# An antibody Fv against a Colletotrichum AA1-like protein

The target, an AA1-like domain-containing protein from Colletotrichum: MQFSIATILALSVSTLASPTPQVKPIDPEDIVIFDFSARHQTDGSVDSVGLHLNGHDEQNLYCGQTGDVVLGEKYACGDSKYSFALVKGVYDTWGVRIFHRWGVASGASGYRDIPTYCHGGPLGSTICTLQTVVSLYIDSTQKDW

The starting antibody Fv: VH: EVQLQQSGPVLVKPGASVKISCKASGYTYTQYIIHWVRQSNGKSLEWIGRISAENDKASYKHNFKDKASLTVDKSSSTAYMELHSLTSEDSAVYYCARLLFAYWGQGTTLTVSS VL: QAVVTQESALTTSPGETVTLTCRSSTGALTNGYYFNWVQEKPDHLFTGLIAGTTVRVPGVPARFSGSLIGDKAALTITGAQTEDEAIYFCALTKGIKSVFGGGTKLTVL

Backbone model:
Amino acid sequence: MQFSIATILALSVSTLASPTPQVKPIDPEDIVIFDFSARHQTDGSVDSVGLHLNGHDEQNLYCGQTGDVVLGEKYACGDSKYSFALVKGVYDTWGVRIFHRWGVASGASGYRDIPTYCHGGPLGSTICTLQTVVSLYIDSTQKDW
Amino acid sequence: EVQLQQSGPVLVKPGASVKISCKASGYTYTQYIIHWVRQSNGKSLEWIGRISAENDKASYKHNFKDKASLTVDKSSSTAYMELHSLTSEDSAVYYCARLLFAYWGQGTTLTVSS
Amino acid sequence: QAVVTQESALTTSPGETVTLTCRSSTGALTNGYYFNWVQEKPDHLFTGLIAGTTVRVPGVPARFSGSLIGDKAALTITGAQTEDEAIYFCALTKGIKSVFGGGTKLTVL
């Protein structure tokens, strides 16, 4: 009963320690996309895609992939916390999804169609370019970082 | 050539509500983010809020969160702002803007007078 | 909560280069933000000039450029024209919220 009882009481007090504070998700953000360009072939294969973005953590960030662009695949934007995926547009030829990581296994994402002007390129390719600037909304709906 | 067409001028009495529309037309039919701004006498611009057409989520400047309600009808490419409990201080010209304030509606003059 | 500050008025002459500035009261903003520039001409005619700090809106004359100079956003008009006489607003966007500056009246004499 001696020291054992005191140890038990001390353990019961310490068992209610608060969990470690969770890192708050990044707040929703409207990002800016500009200088989007994508080139594709008549069979739908994509040779290249590129864009720049201004976001919560980055200004004038380049995002791109050259050769064998896989639709829906996530590509890193350099060594930033942003990444992107090229997807088929609902109303336009192309759309994008932008991912913004802020924790070890957490982040936010958003998508939009990219309104492009498309014209003929080398060897029967089609080049679609964004002629303006657009915004894209990102919130905490994506979990797989 | 017209990008954003707003509803016409409105004259109402204090305590009323009003709904202002902003219709997108032309070669851009997708409106993902629509901003609302007002200009009172004295030339200053005041950001009211914005709404995402993607998920209908709105965000407001704090002093407008009980004054304004933003909605979007994606099928008609039309954004709406409802203003509640109007007072003479709400008399201003109200604008919609898209693409980060690149393109603006023509404005809707609101007059609140007894 | 941020207050965005602009020069209240500037005067220039045709052919001169003039720079308008815009800064946040919260000090240096190194990331997570951008500035937009808007021109107001008589009869409440608003036209976007620069979006995302540096991107010229299509159809805007090339004499307009946007940049950052230190902790300030800058709108530079290289070779001002008489039709550039207007009020110029900047807007700071951070996250999904925006704040307008008080506007700069540019006079071209």

The site comprised strands bearing Asp30, Val32, Phe34, Arg112 and Val134 to Asp139, together with loop residues such as Pro28, His56 and Tyr91. Target residues appear without a prefix, while H: and L: mark the binder's heavy and light chains, each numbered sequentially.

All structures and rankings here were predictions, untested by experiment. Each variant was built on, and compared with, the best design so far, called the baseline.

## The region around Asp30

The first variant was H:Tyr29Phe + L:Tyr34Leu + L:Ile96Arg. H:Tyr29 had rested on Tyr91, L:Tyr34 had touched Val32 and hydrogen-bonded to the Asp30 backbone, and L:Ile96 had lain against Pro28, Glu29, Asp30 and Tyr137. The combination ranked lower. The binder shifted, H:Phe29 found no steady partner, and L:Leu34 touched Asp30. L:Arg96 formed a salt bridge with Asp139, but H:Lys57 lost its own, so one ion pair merely replaced another.

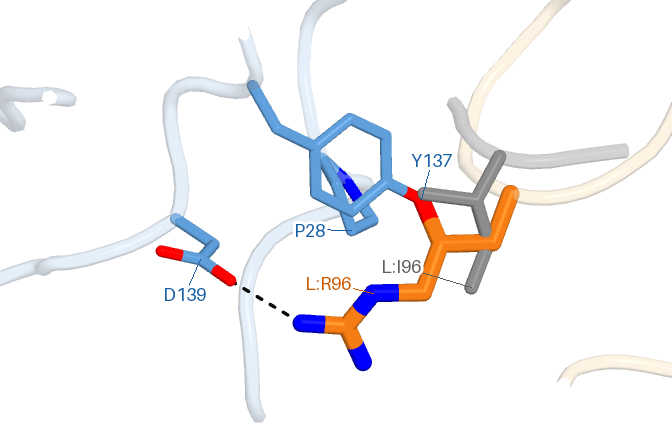
L:Ile96Arg near Pro28, Tyr137 and Asp139, with the old binder overlaid on the new pose, the old side chain gray, the new one orange and target residues blue. These views use one predicted model apiece and draw its polar contacts as dashes; some don't hold up in repeat predictions, and the text doesn't count them.

L:Tyr34Leu alone removed the ring and hydroxyl that had engaged Val32 and Asp30. This variant was superior by the score and became the baseline. Leucine lay against Asn54, Gly55 and His56, while L:Thr54 gained a hydrogen bond to Asn54. The smaller side chain probably let the light chain settle against this stretch, outweighing the lost tyrosine bond.

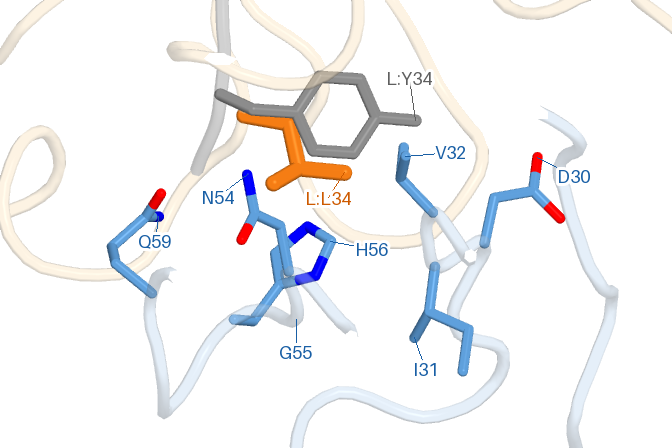
L:Tyr34Leu among Asp30, Val32, Asn54, Gly55 and His56.

L:Ile96Arg was then tested singly, replacing the isoleucine that spanned Pro28 to Asp30 and Tyr137. It ranked far lower, and no binding arrangement could be predicted with confidence. Despite the nearby acids, a long, charged side chain seemed a poor substitute for compact packing against proline and tyrosine rings.

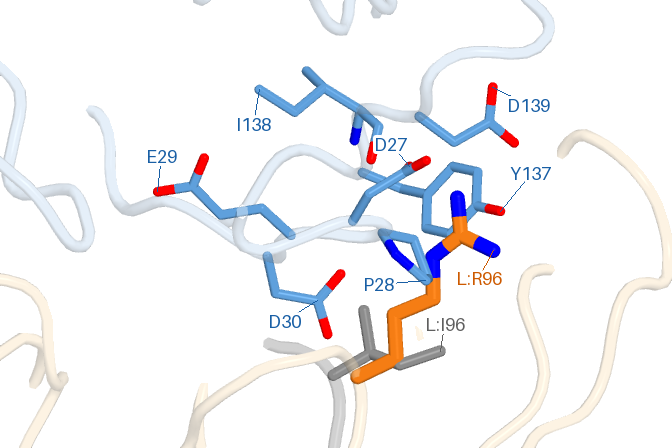
L:Ile96Arg laid onto the baseline pose, near Pro28, Glu29, Asp30, Tyr137 and Asp139.

H:Ile33Trp enlarged a CDR-H1 residue that touched Asp30 and Tyr137. The result was greatly inferior, again without a reliable placement. The rigid indole may have been too large for the space between those residues.

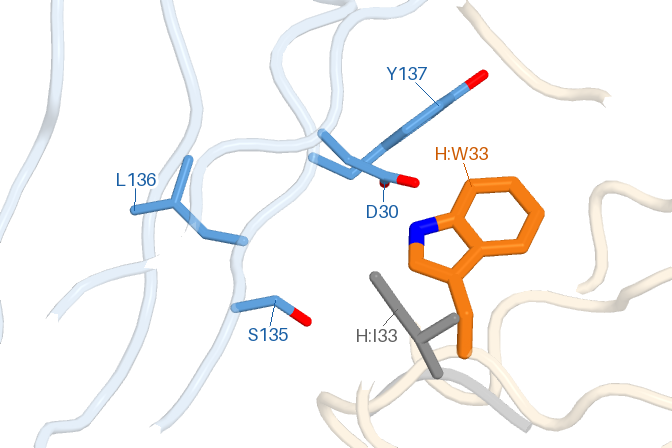
H:Ile33Trp beside Asp30, Ser135 and Tyr137.

## CDR-L2, CDR-L3 and the heavy-chain loops

L:Pro58Ala altered the CDR-L2 residue resting on Thr132. The ranking hardly moved, and the baseline was kept. Alanine also touched Thr132, suggesting that this contact did not require the proline ring.

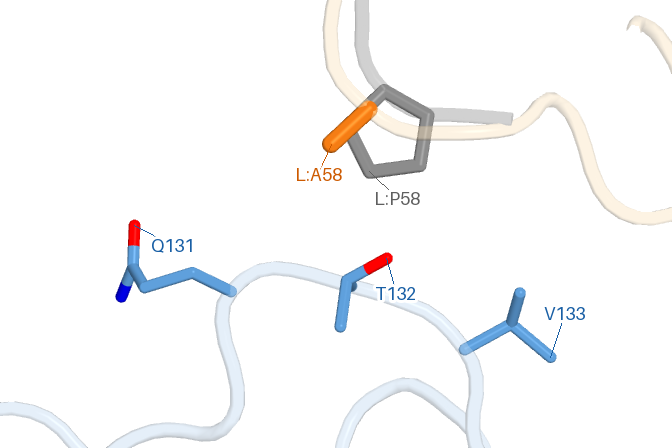
L:Pro58Ala beside Gln131, Thr132 and Val133.

L:Gly95Phe added a side chain where the CDR-L3 backbone hydrogen-bonded to Asp30 and His56. By the score, it was inferior. Both bonds survived and the ring reached Asp27, Pro28 and Glu29, although H:Tyr32 lost Arg112. The contacts gave no clear explanation, but covering acidic residues with a nonpolar ring may have been costly.

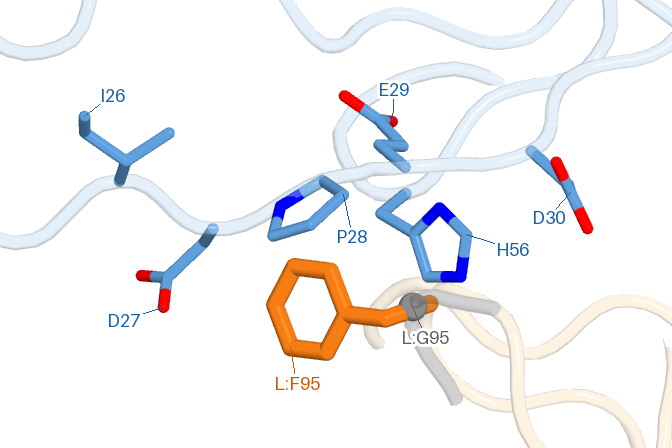
L:Gly95Phe near Asp27, Pro28, Glu29, Asp30 and His56.

H:Tyr29Trp + H:Leu100Met + L:Thr54Glu changed residues that respectively touched Tyr91, touched Val32, and hydrogen-bonded to Asn54 and Asn60. This variant fell far down the ranking, and its position on the target was uncertain. Added bulk or the loss of threonine's hydroxyl could have contributed, but the effects were inseparable.

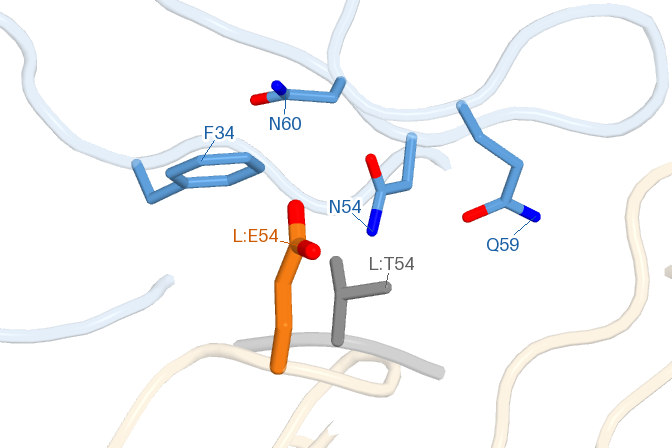
L:Thr54Glu near Phe34, Asn54, Gln59 and Asn60.

L:Ile96Lys put a flexible amine in place of the isoleucine covering Pro28 to Asp30 and Tyr137. It ranked much lower. In a shifted pose, lysine kept Tyr137 and paired with Asp139, but left Pro28 to Asp30, and L:Gly95 lost its backbone bond to Asp30. Reaching the distant acid apparently came at the expense of CDR-L3's original seating.

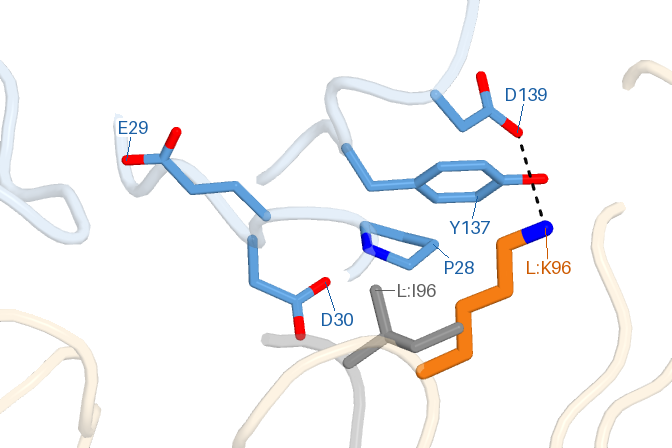
L:Ile96Lys with Pro28, Glu29, Asp30, Tyr137 and Asp139.

H:Tyr29Phe + L:Val55Ile + L:Ile96Arg altered the contact with Tyr91, the packing against Phe34 and Val133, and the packing around Pro28 and Tyr137. The variant proved far inferior and yielded no trustworthy complex. Since arginine had done the same alone, little could be learned about the other mutations.

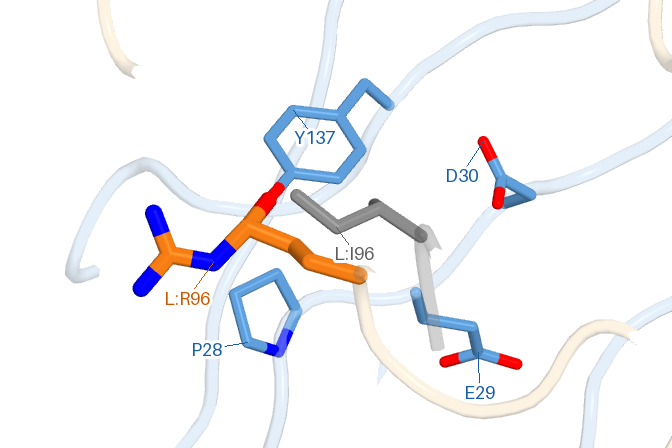
L:Ile96Arg beside Pro28, Glu29, Asp30 and Tyr137.

## The Val32–Val133 patch and its borders

In H:Tyr29Phe + H:Tyr32Glu + L:Ala51Ile, the original tyrosines had lain on Tyr91 and Arg112, while the framework alanine had only grazed Val133. This combination ranked far higher and became the baseline.

L:Ile51 packed against both Val32 and Val133, plausibly filling a hydrophobic gap. H:Phe29 had no steady contact, and H:Glu32 only brushed Arg112, without a salt bridge. Their neighbors engaged instead: H:Thr30 met Tyr91, and H:Gln31 bonded to the Asp113 backbone. H:Asn55 also gained a hydrogen bond to Tyr137, while H:Tyr103 lost one to Thr132. No mutation was isolated, so the credit belonged to the set.

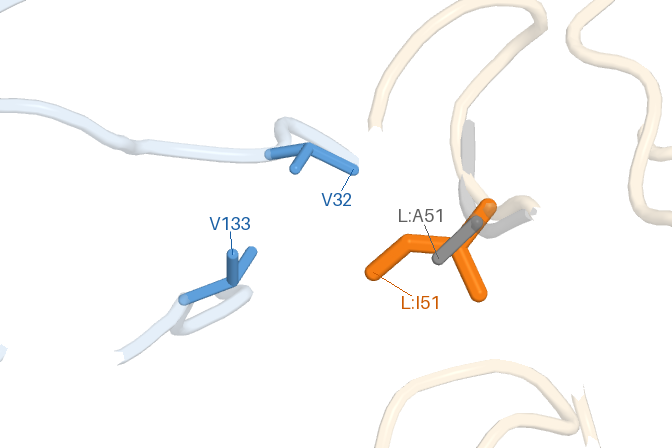
L:Ala51Ile beside Val32 and Val133, with the old binder overlaid on the new pose.

H:Leu99Phe + H:Leu100Val + L:Pro58Leu came next. H:Leu99 had covered Val133 to Ser135, H:Leu100 had skimmed Asp30 and Val32, and L:Pro58 had touched Thr132 and Val133. The score placed this variant below the baseline. H:Phe99 retained only Val134, H:Val100 made faint contact, and L:Leu58 moved to Gln131. Poorer coverage of the Val133 stretch was a likely cause.

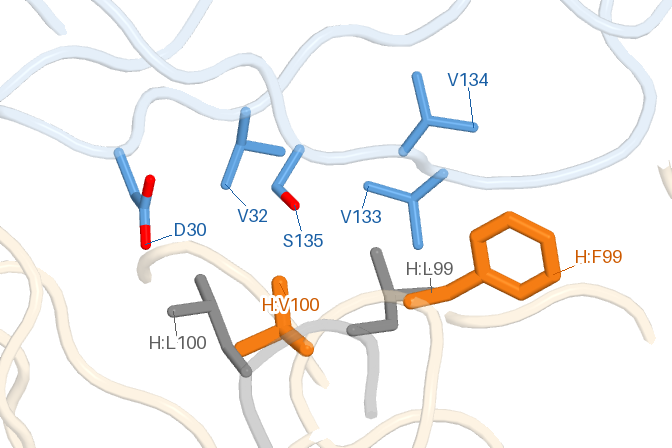
H:Leu99Phe + H:Leu100Val near Asp30, Val32, Val133, Val134 and Ser135.

L:Gly52Arg introduced a long side chain at a glycine whose backbone bonded to Asn54. It was markedly inferior. Arginine reached Phe34 and hydrogen-bonded to Asn60, but the binder moved, losing the Asn54 bond and the H:Thr30–Tyr91 and H:Leu99–Val134 contacts. There was probably no room for it in the original pose.

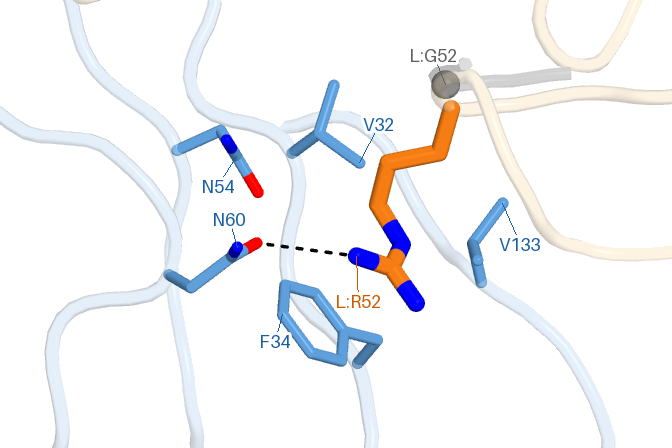
L:Gly52Arg near Val32, Phe34, Asn54, Asn60 and Val133, with the old binder overlaid on the new pose.

## The His56 and Pro28 loops

L:Gly32Ala added a methyl group to a CDR-L1 residue in marginal contact with His56. The variant ranked lower. Alanine packed more fully against His56, so the contacts did not explain the decline. The loop may have favored a backbone shape more accessible to glycine.

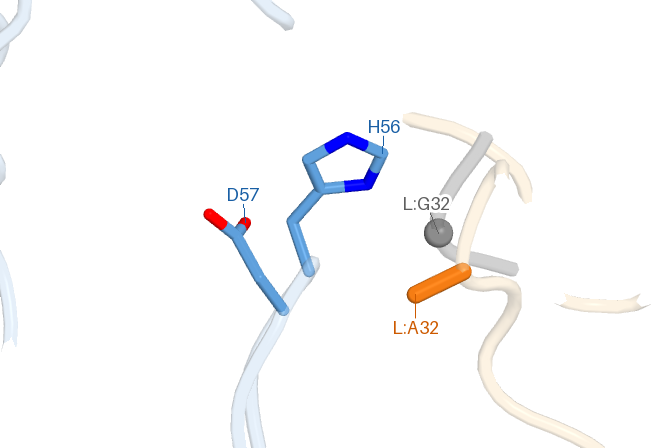
L:Gly32Ala beside His56 and Asp57.

L:Thr54Arg + L:Gly95Ala + L:Ile96Leu replaced the threonine bonded to Asn54, the glycine bonded to Asp30 and His56, and the isoleucine on Pro28, Asp30 and Tyr137. Together they were inferior by the score. L:Arg54 scarcely reached Asn54 and Gln59, L:Ala95 touched Asp27 but lacked the backbone bonds, and L:Leu96 lost Asp30. These accumulated losses probably explained the drop.

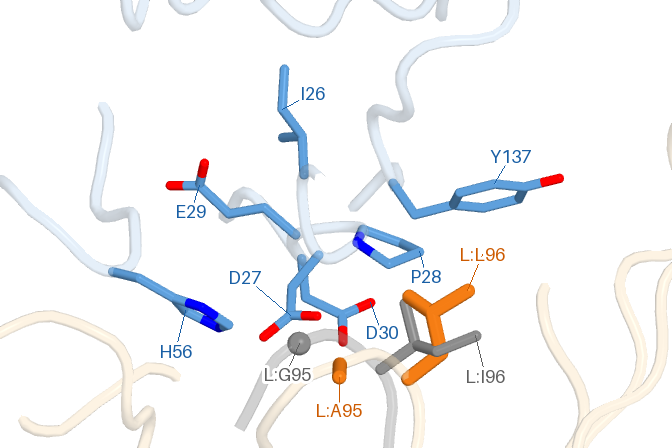
L:Gly95Ala + L:Ile96Leu near Asp27, Pro28, Asp30, His56 and Tyr137.

L:Ile96Tyr offered an aromatic ring where isoleucine met Pro28, Asp30 and Tyr137. It ranked below the baseline. Tyrosine kept Pro28 and Tyr137 and hydrogen-bonded to Asp139, but the H:Arg50–Asp30 salt bridge and the H:Asn55–Tyr137 bond disappeared. The larger side chain seemed to disturb the neighboring heavy-chain contacts.

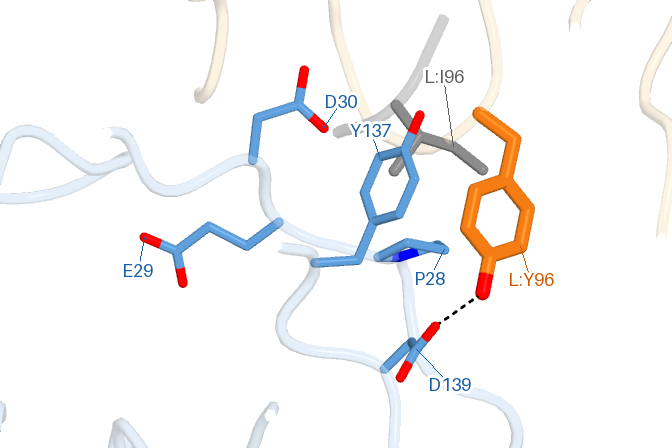
L:Ile96Tyr among Pro28, Glu29, Asp30, Tyr137 and Asp139.

## CDR-H1 and the Arg112 strand

H:Thr30Ile + H:Gln31Tyr + L:Ile96Thr changed the threonine on Tyr91, the glutamine engaging Arg112 and Asp113, and the isoleucine on Pro28, Asp30 and Tyr137. The variant was about level with the baseline, which was retained. H:Tyr31 spread across Tyr111 to Asp113 and added a hydrogen bond to Asp113. However, H:Ile30 only grazed Tyr91, L:Thr96 kept just Pro28, and L:Gly95 lost its bond to Asp30. Gains and losses may have cancelled.

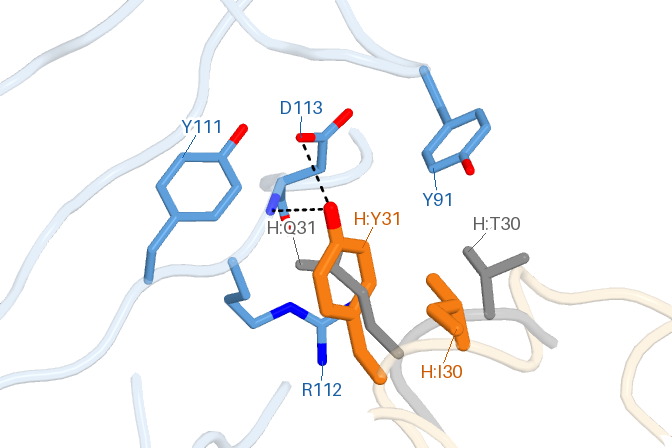
H:Thr30Ile + H:Gln31Tyr near Tyr91, Tyr111, Arg112 and Asp113.

## The complete interface

The best design carried H:Tyr29Phe + H:Tyr32Glu + L:Tyr34Leu + L:Ala51Ile. It ranked far above the start, with a confidently predicted interface.

Its sequence: VH: EVQLQQSGPVLVKPGASVKISCKASGYTFTQEIIHWVRQSNGKSLEWIGRISAENDKASYKHNFKDKASLTVDKSSSTAYMELHSLTSEDSAVYYCARLLFAYWGQGTTLTVSS VL: QAVVTQESALTTSPGETVTLTCRSSTGALTNGYLFNWVQEKPDHLFTGLIIGTTVRVPGVPARFSGSLIGDKAALTITGAQTEDEAIYFCALTKGIKSVFGGGTKLTVL

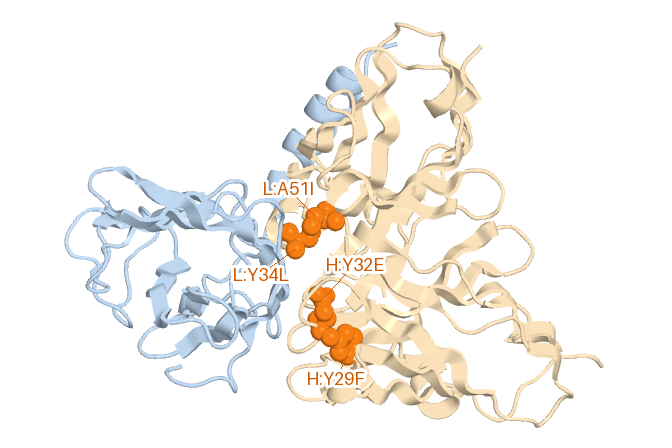
The final complex, with the target pale blue, the binder pale orange and side chains differing from the start shown as orange spheres.

The predictions favored medium-sized aliphatic side chains over the target's nonpolar patches. L:Ile51, L:Val55 and H:Leu99 together covered Val32, Phe34, Val133 and Val134, while H:Ile33 and L:Ile96 met Tyr137. Leucine was preferred to tyrosine at L:34, beside Gly55 and His56, and L:58 tolerated alanine.

Polar contacts completed the modelled interface: H:Arg50 with Asp30, H:Asn55 with Tyr137, H:Gln31 with Asp113, L:Thr54 with Asn54, and the L:Gly95 backbone with Asp30 and His56. Glycine was favored over the replacements tried at L:32, L:52 and L:95. The changes to avoid were tryptophan at H:33 and long or charged side chains at L:96, where reaching Asp139 never made up for losing isoleucine.